Shaping an antibody against a charged helical surface

A lysine flanked by glutamates stood out on one helix of the target, a DUF4332 domain-containing protein from Actinomycetes. That helix, with neighbouring helices and loops, formed the site for an antibody Fv.

Target sequence: MSNVDAAVSRSCEMAHVENDLARIKGIGPKHAEVLKSIGVDSVKELRHRNAEKLKEMIETRHGKVIGLSVAECEDWISQAKALDS

Starting antibody: VH: DVQLQESGPSLVKPSQTLSLTCSVTGDSVTSHLWSWIRKFPGNRLEYMGYVGSTGRTNYNPSLKSRISITRDTSKNQYYLDLNSVTTEDTATYYCANLDYGYWGQGTLVTVSA VL: DIVLTQSPATLSVTPGNSVSLSCRASQSVDSILHWYQQKSHESPRLLIKYASESLSGIPSRFSGSGSGTDFTLSINSVETEDFGMYFCQQDYVYPDTFGGGTKLEIK

Folding the sequences together gives this model.
Amino acid sequence: MSNVDAAVSRSCEMAHVENDLARIKGIGPKHAEVLKSIGVDSVKELRHRNAEKLKEMIETRHGKVIGLSVAECEDWISQAKALDS
Amino acid sequence: DVQLQESGPSLVKPSQTLSLTCSVTGDSVTSHLWSWIRKFPGNRLEYMGYVGSTGRTNYNPSLKSRISITRDTSKNQYYLDLNSVTTEDTATYYCANLDYGYWGQGTLVTVSA
Amino acid sequence: DIVLTQSPATLSVTPGNSVSLSCRASQSVDSILHWYQQKSHESPRLLIKYASESLSGIPSRFSGSGSGTDFTLSINSVETEDFGMYFCQQDYVYPDTFGGGTKLEIK
């Protein structure tokens, strides 16, 4: 399987995500859909969020997300800020 | 069945510190974002800030260093301190969790000589 | 800060008629815009989240629409208990901000 075919396959699986959130380790397609629903539809937007507020908004709209913690949200935001540079 | 109740003085003199307590029942002050909002005469609402589940705070820049929000987990309460008040701080103060839609009943604080 | 401008400031309506309340944001808030009702001597009551999301326990005559900068709260067939203040709130850019409110009163 070529690198082009692998890249196309991963892009197709993430076709439900119209933004670059897949660049963040730990953000899968379901996480990206959840983030989009609360106004976070890009790495640019994610880097400006507060981790505690982000977790609160996710939980109030979608209920408890297994494995989601303030620390995980902090990690996502740190990655987003690193990509901005 | 989450309930929030504000308490504190209804009259504060200029230059003093306005101190309010929010008592929370039905949930823990360590579980969510717990906020203070105030409503001025004329129906203008202002978001003041929150204390989060980790104990960290985030304040409206308009209040600069005048505001402090703290909590006491053993009493399941959180607090507002607003320093150096003026008559422009006269408002009804609410404790709230905006994301879940929980609000206290509000307490009017008048700042007057 | 994002400024939310509500219009009209006062809206007089006969019960049974339908009304629309406007909230306009100074910059895009995506769909992260919520609506509250506040009656005299009561705390605000959350009616609509995320511009259009219905909430349990809120009458179906309340609905919301819009995205970006222009938002509408619609009340179909206004009832006497609906009179009071209505506020929009954005939760897209910290700090959260509120509109100046629309007073819904009996005509």

Antibody residues carry H: or L: for the heavy or light chain, target residues have no prefix, and numbering is sequential along each chain. Structures and outcomes alike came from computational prediction, with no assay behind any verdict. Each variant was built from the best design so far, the working design, and compared with it.

The first variant combined H:L33V, H:G52E and L:D91N. H:Leu33 had rested against Glu52, Lys53 and Glu56, H:Gly52 had grazed Glu52, and L:Asp91 had formed a salt bridge with Lys53. The combination was predicted to be very harmful, and the antibody could not be placed reliably. Lost packing, a lost charge pair and a new acid beside Glu52 were all plausible causes.

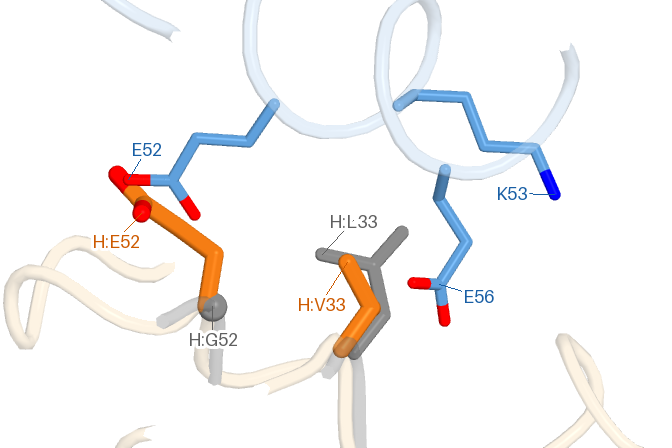
H:L33V and H:G52E overlaid on the earlier pose, with old side chains gray, new ones orange, and target Glu52, Lys53 and Glu56 blue. Throughout, dashed lines are the polar contacts of just the one model drawn; the text counts only contacts that most of the models share.

H:T54S removed a methyl group in CDR-H2, where the threonine had hydrogen-bonded to Glu52 and packed against Glu52 and Val70. This was predicted to be harmful. Serine kept the hydrogen bonds but lost the packing, suggesting that the small nonpolar contact mattered.

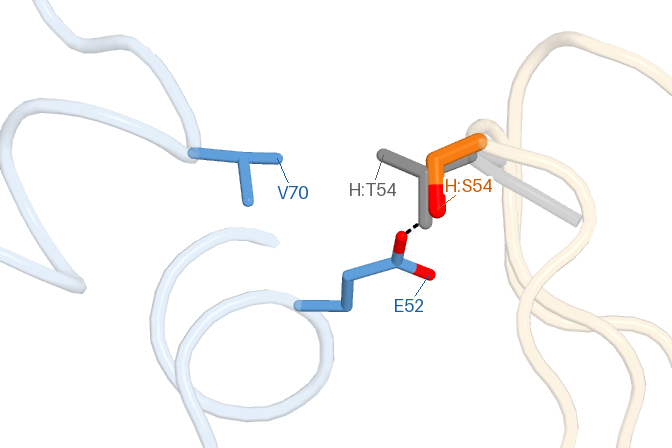
H:T54S beside target Glu52 and Val70.

H:Y100F took the hydroxyl from a CDR-H3 tyrosine lying against Glu56 and Thr60. The prediction marked it as very harmful, with no dependable binding arrangement. The tyrosine's contacts did not explain so large an effect.

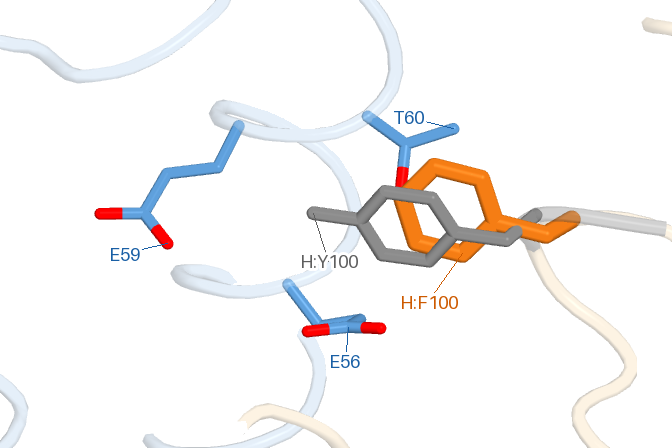
H:Y100F near target Glu56, Glu59 and Thr60.

Another variant paired H:T54S, at the Glu52 and Val70 contact, with L:S31D, at a CDR-L1 serine that had no consistent target partner. Together they were predicted to be very harmful, leaving the complex uncertain. Because H:T54S alone had cost less, the aspartate probably added to the damage, perhaps by bringing more negative charge toward an acid-rich surface.

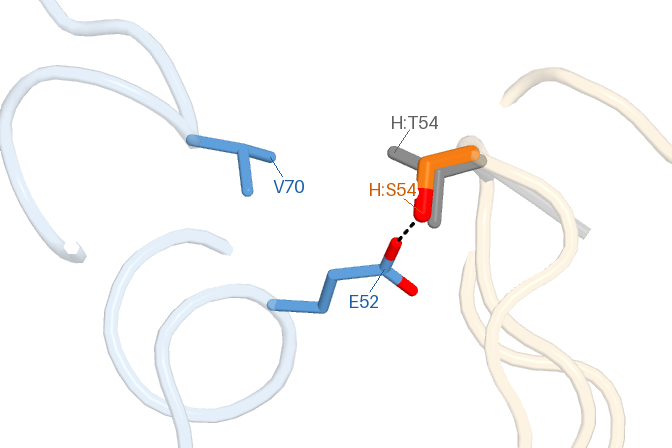
H:T54S from the paired variant, with target Glu52 and Val70.

H:Y100R, L:D91F and L:Y94D altered both CDR3 loops. H:Tyr100 had touched Glu56 and Thr60, L:Asp91 had paired with Lys53, and L:Tyr94 had made no lasting contact. Predicted to be helpful as a set, the three changes entered the working design. H:Arg100 formed a salt bridge with Glu56, and L:Phe91 packed against Met57. Lys53 exchanged its partners L:Asp91 and H:Asp99 for L:Asp94 and L:Asp96, and also met H:Tyr50. Covering the methionine while keeping the lysine's charge paired may have supplied the gain, though no single change could be credited.

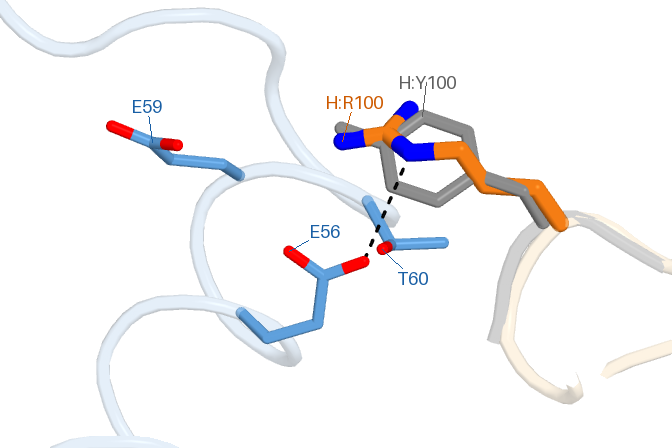
H:Y100R with target Glu56, Glu59 and Thr60.

H:D99F replaced a CDR-H3 aspartate that touched Thr60 and the likewise negative Glu56. The change was predicted to be helpful and was kept. The ring lay against Lys53 and Glu56, H:Arg100 reached Glu59, and L:Lys49 and L:Tyr50 gained hydrogen bonds to the backbones of Thr60 and Met57, respectively. Having lost its lysine partner, the aspartate had probably become a liability. Phenylalanine removed the repulsion and could use the carbon stems of the charged target side chains as a packing surface.

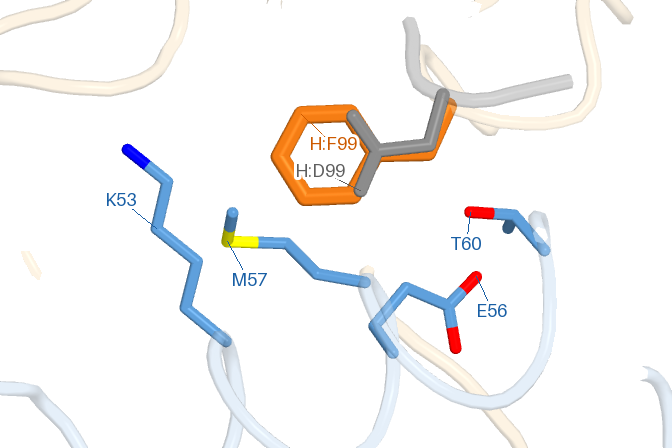
H:D99F among target Lys53, Glu56, Met57 and Thr60.

H:T54V exchanged the hydroxyl for a methyl on the threonine beside Glu52 and Val70. It was predicted to be harmless but no improvement, so threonine stayed. Valine lost the side-chain hydrogen bond and kept the backbone one and the packing, while H:Arg56 gained contacts with Glu52. The hydroxyl thus appeared easier to spare than the methyl.

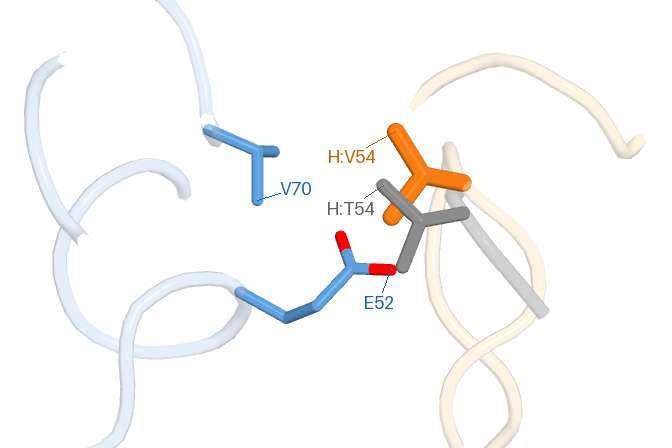
H:T54V next to target Glu52 and Val70.

H:T54L changed the same threonine alongside H:R100Y, which replaced an arginine that bridged Glu56 and Glu59 and touched Thr60. The pair came out as harmless in the prediction, and the working design stood. Leucine preserved the packing on Glu52 and Val70, while tyrosine kept only Thr60. New hydrogen bonds to Glu56 from H:Asn97 and the H:Leu33 backbone may have offset the lost salt bridges.

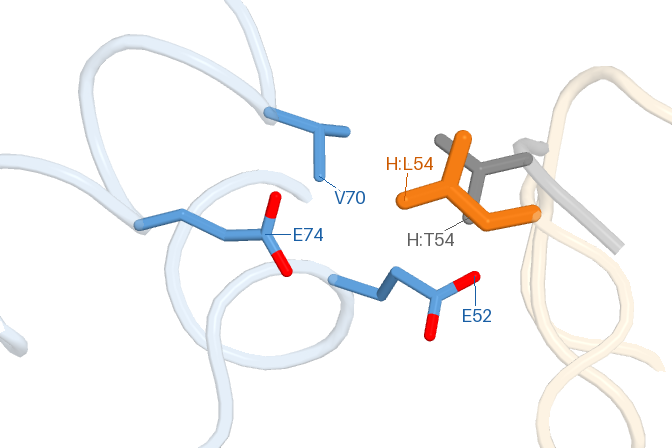
H:T54L with target Glu52, Val70 and Glu74.

Next came H:G52H and H:R100K, at the glycine skirting Glu52 and the arginine paired with Glu56 and Glu59. This variant was predicted to be very harmful. Histidine pressed against Glu52, which lost hydrogen bonds from H:Ser53 and the H:Thr54 backbone, and lysine found no stable partner. Crowding in CDR-H2, lysine's shorter reach, or both could have been responsible.

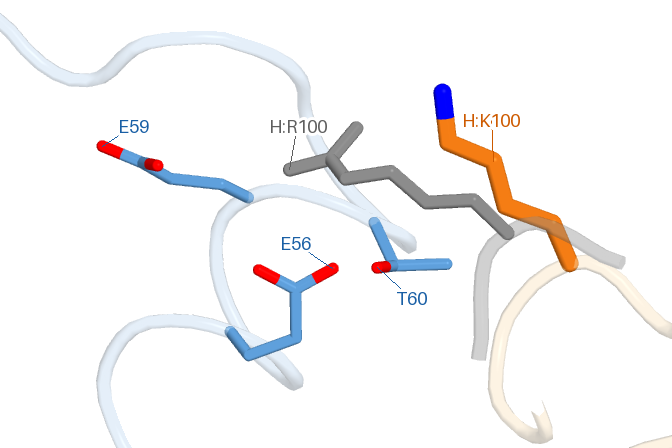
H:R100K near target Glu56, Glu59 and Thr60.

H:R56K made the same exchange of basic residues in CDR-H2, where arginine formed a salt bridge with Glu74. Predicted to be harmless, it offered no advantage and was set aside. Lysine retained the bridge, so a positive charge seemed sufficient here.

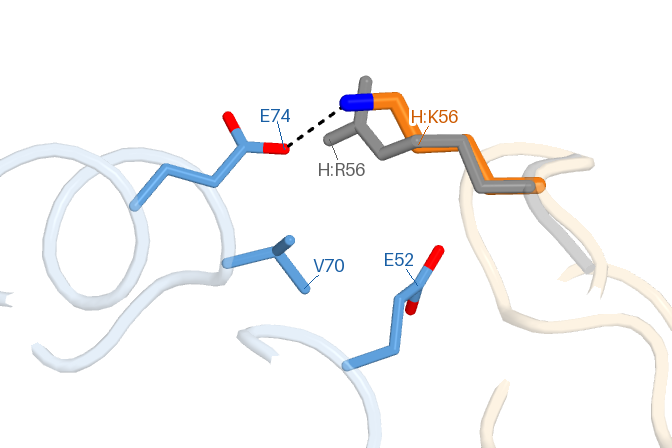
H:R56K alongside target Glu52, Val70 and Glu74.

L:F91E put an acid in place of the CDR-L3 phenylalanine, whose ring covered Met57 and whose backbone hydrogen-bonded to Lys53. The predicted effect was very harmful. Glutamate still touched Met57, but the hydrogen bond disappeared, as did the bridge from H:Arg100 to Glu59. With Lys53 already served by two aspartates, another acid probably paid the cost of shedding water beside methionine for little return.

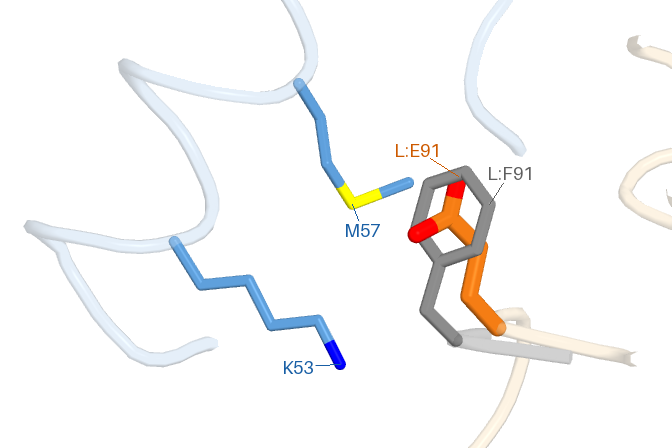
L:F91E beside target Lys53 and Met57.

H:F99M and L:I32P changed the ring lying on Lys53 and Glu56 and a CDR-L1 isoleucine touching Ile38. They were predicted to be helpful, and both were carried forward. H:Met99 spanned Lys53, Glu56, Met57 and Thr60, while L:Pro32 touched Ile38 and Met57. L:Ser31 gained a hydrogen bond to Arg61, although H:Ser53 lost one to Glu52. A flexible side chain and a stiffer loop may have fitted more closely around Met57, but their contributions were not separated.

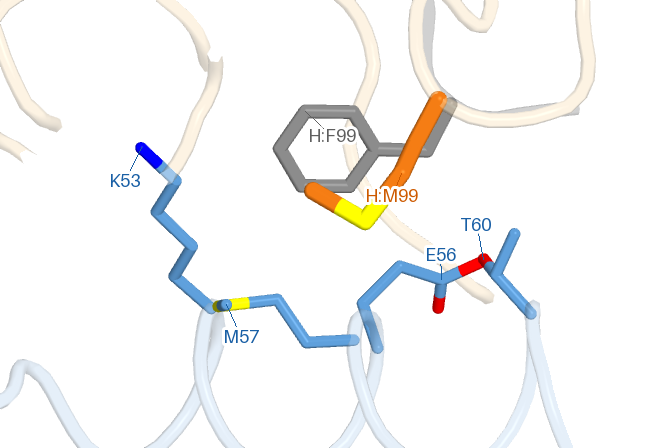
H:F99M among target Lys53, Glu56, Met57 and Thr60.

H:G52D substituted aspartate for the CDR-H2 glycine that brushed Glu52. This change was predicted to be very harmful, and no reliable complex emerged. The new side chain probably crowded or repelled Glu52. Glutamate and histidine at this position had also appeared in strongly disfavored variants, consistent with a loop that needed glycine's small size or backbone freedom.

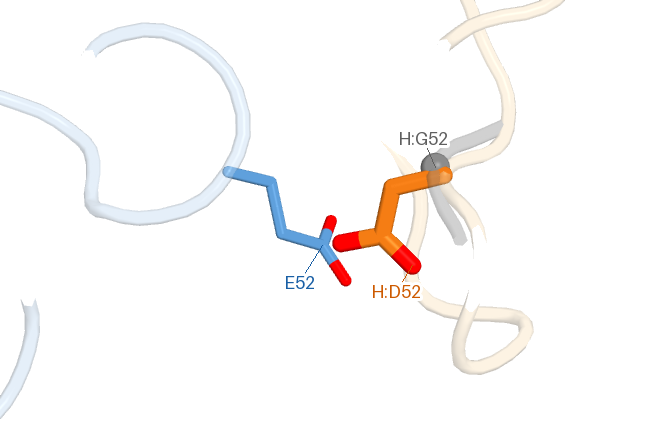
H:G52D overlaid on the earlier pose, beside target Glu52.

H:T54M lengthened the side chain facing Glu52 and Val70. It was predicted to be harmless, with no gain to justify keeping it. Like valine and leucine, methionine retained the packing and the backbone hydrogen bond, apparently the main requirements at this position.

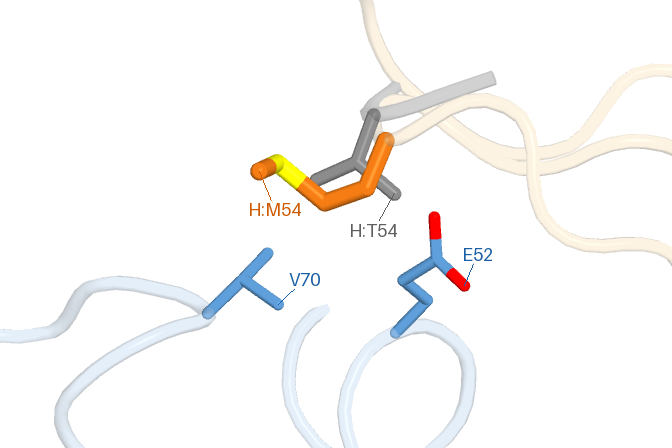
H:T54M with target Glu52 and Val70.

L:Y92W enlarged a CDR-L3 aromatic residue. The tyrosine had lain against Gly39 and Arg49, with hydrogen bonds from its hydroxyl to Glu45 and the Gly39 backbone, and from its own backbone to Arg49. In the prediction, the change was harmful. Tryptophan spread over Gly39, Val40, Glu45, Arg49 and Met57, but both hydroxyl bonds were gone, and L:Pro32 lost contact with Ile38. The broader packing apparently did not repay those losses.

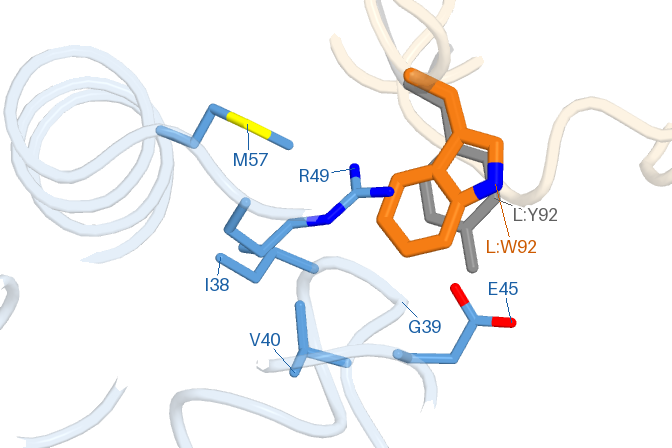
L:Y92W among target Ile38, Gly39, Val40, Glu45, Arg49 and Met57.

H:Y50D and H:T54S came together in CDR-H2. H:Tyr50 had hydrogen-bonded to Asn50 and rested against Lys53, while H:Thr54 had contacted Glu52 and Val70. The pair was predicted to be very harmful, and the antibody's position became uncertain. H:T54S alone had cost less in the starting design, so trading the tyrosine ring for a short acid probably deepened the loss.

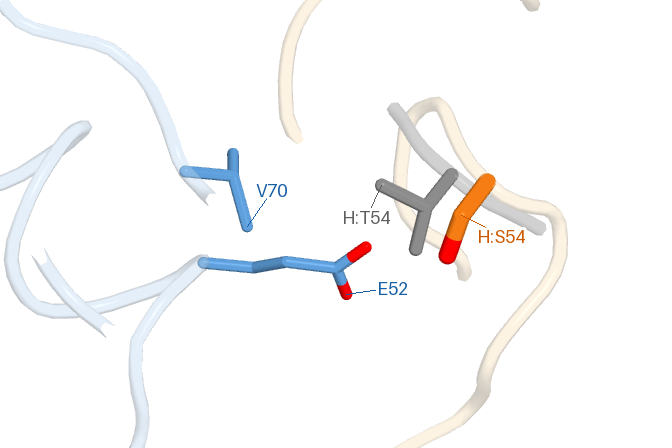
H:T54S overlaid on the earlier pose, with target Glu52 and Val70.

L:E53Q neutralized a CDR-L2 glutamate that lay against Arg61 and formed a salt bridge with it. Predicted to be harmless, it left the working design unchanged. Glutamine instead hydrogen-bonded to the Arg61 backbone, suggesting that a neutral polar contact could stand in for this charge pair.

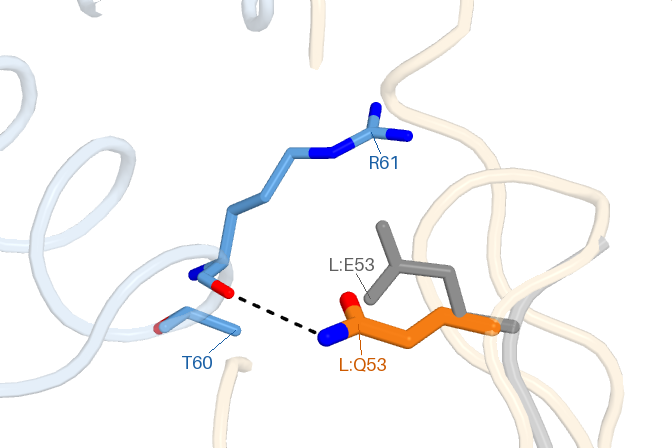
L:E53Q near target Thr60 and Arg61.

The best design overall was the variant that introduced H:F99M and L:I32P. It differed from the start by H:D99M, H:Y100R, L:I32P, L:D91F and L:Y94D. It was predicted to be far better than the starting antibody, and its interface was modelled with confidence.

Final antibody: VH: DVQLQESGPSLVKPSQTLSLTCSVTGDSVTSHLWSWIRKFPGNRLEYMGYVGSTGRTNYNPSLKSRISITRDTSKNQYYLDLNSVTTEDTATYYCANLMRGYWGQGTLVTVSA VL: DIVLTQSPATLSVTPGNSVSLSCRASQSVDSPLHWYQQKSHESPRLLIKYASESLSGIPSRFSGSGSGTDFTLSINSVETEDFGMYFCQQFYVDPDTFGGGTKLEIK

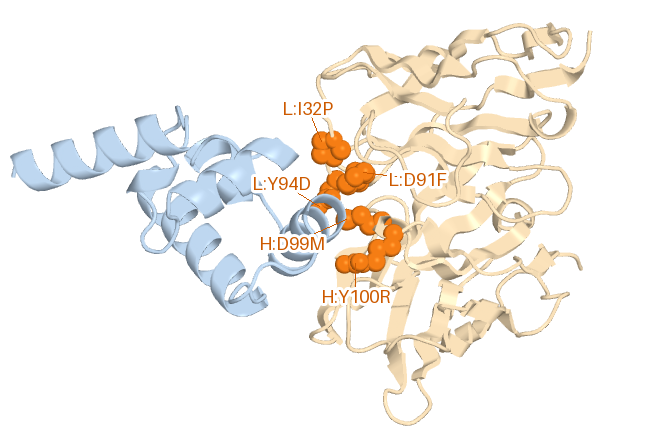
The whole final complex, with the target pale blue, the antibody pale orange, and side chains that differ from the start as orange spheres.

Against this target, the predictions favored nonpolar cover around Met57, surrounded by matched charges. H:Met99, L:Phe91 and L:Pro32 supplied the cover, and L:Asp94 and L:Asp96 paired with Lys53. H:Arg100 met Glu56 and Glu59, although tyrosine was tolerated there alongside H:T54L, and either arginine or lysine at H:56 served Glu74. Toward the edges, the favored design kept glycine at H:52, a side chain at H:54 with enough nonpolar bulk to reach Val70, hydrogen-bonding tyrosines at H:50 and L:92, and a polar partner for Arg61 at L:53.

The predictions argued against adding a side chain at H:52, shrinking H:54 to serine, placing phenylalanine at H:100, or using tryptophan at L:92. Acids were disfavored at H:99 and L:91 once Lys53 had other partners, and were suspect at H:50 and L:31, where they were tried only in combination. Negative charge seemed to suit this surface only where a positive target residue was available to receive it.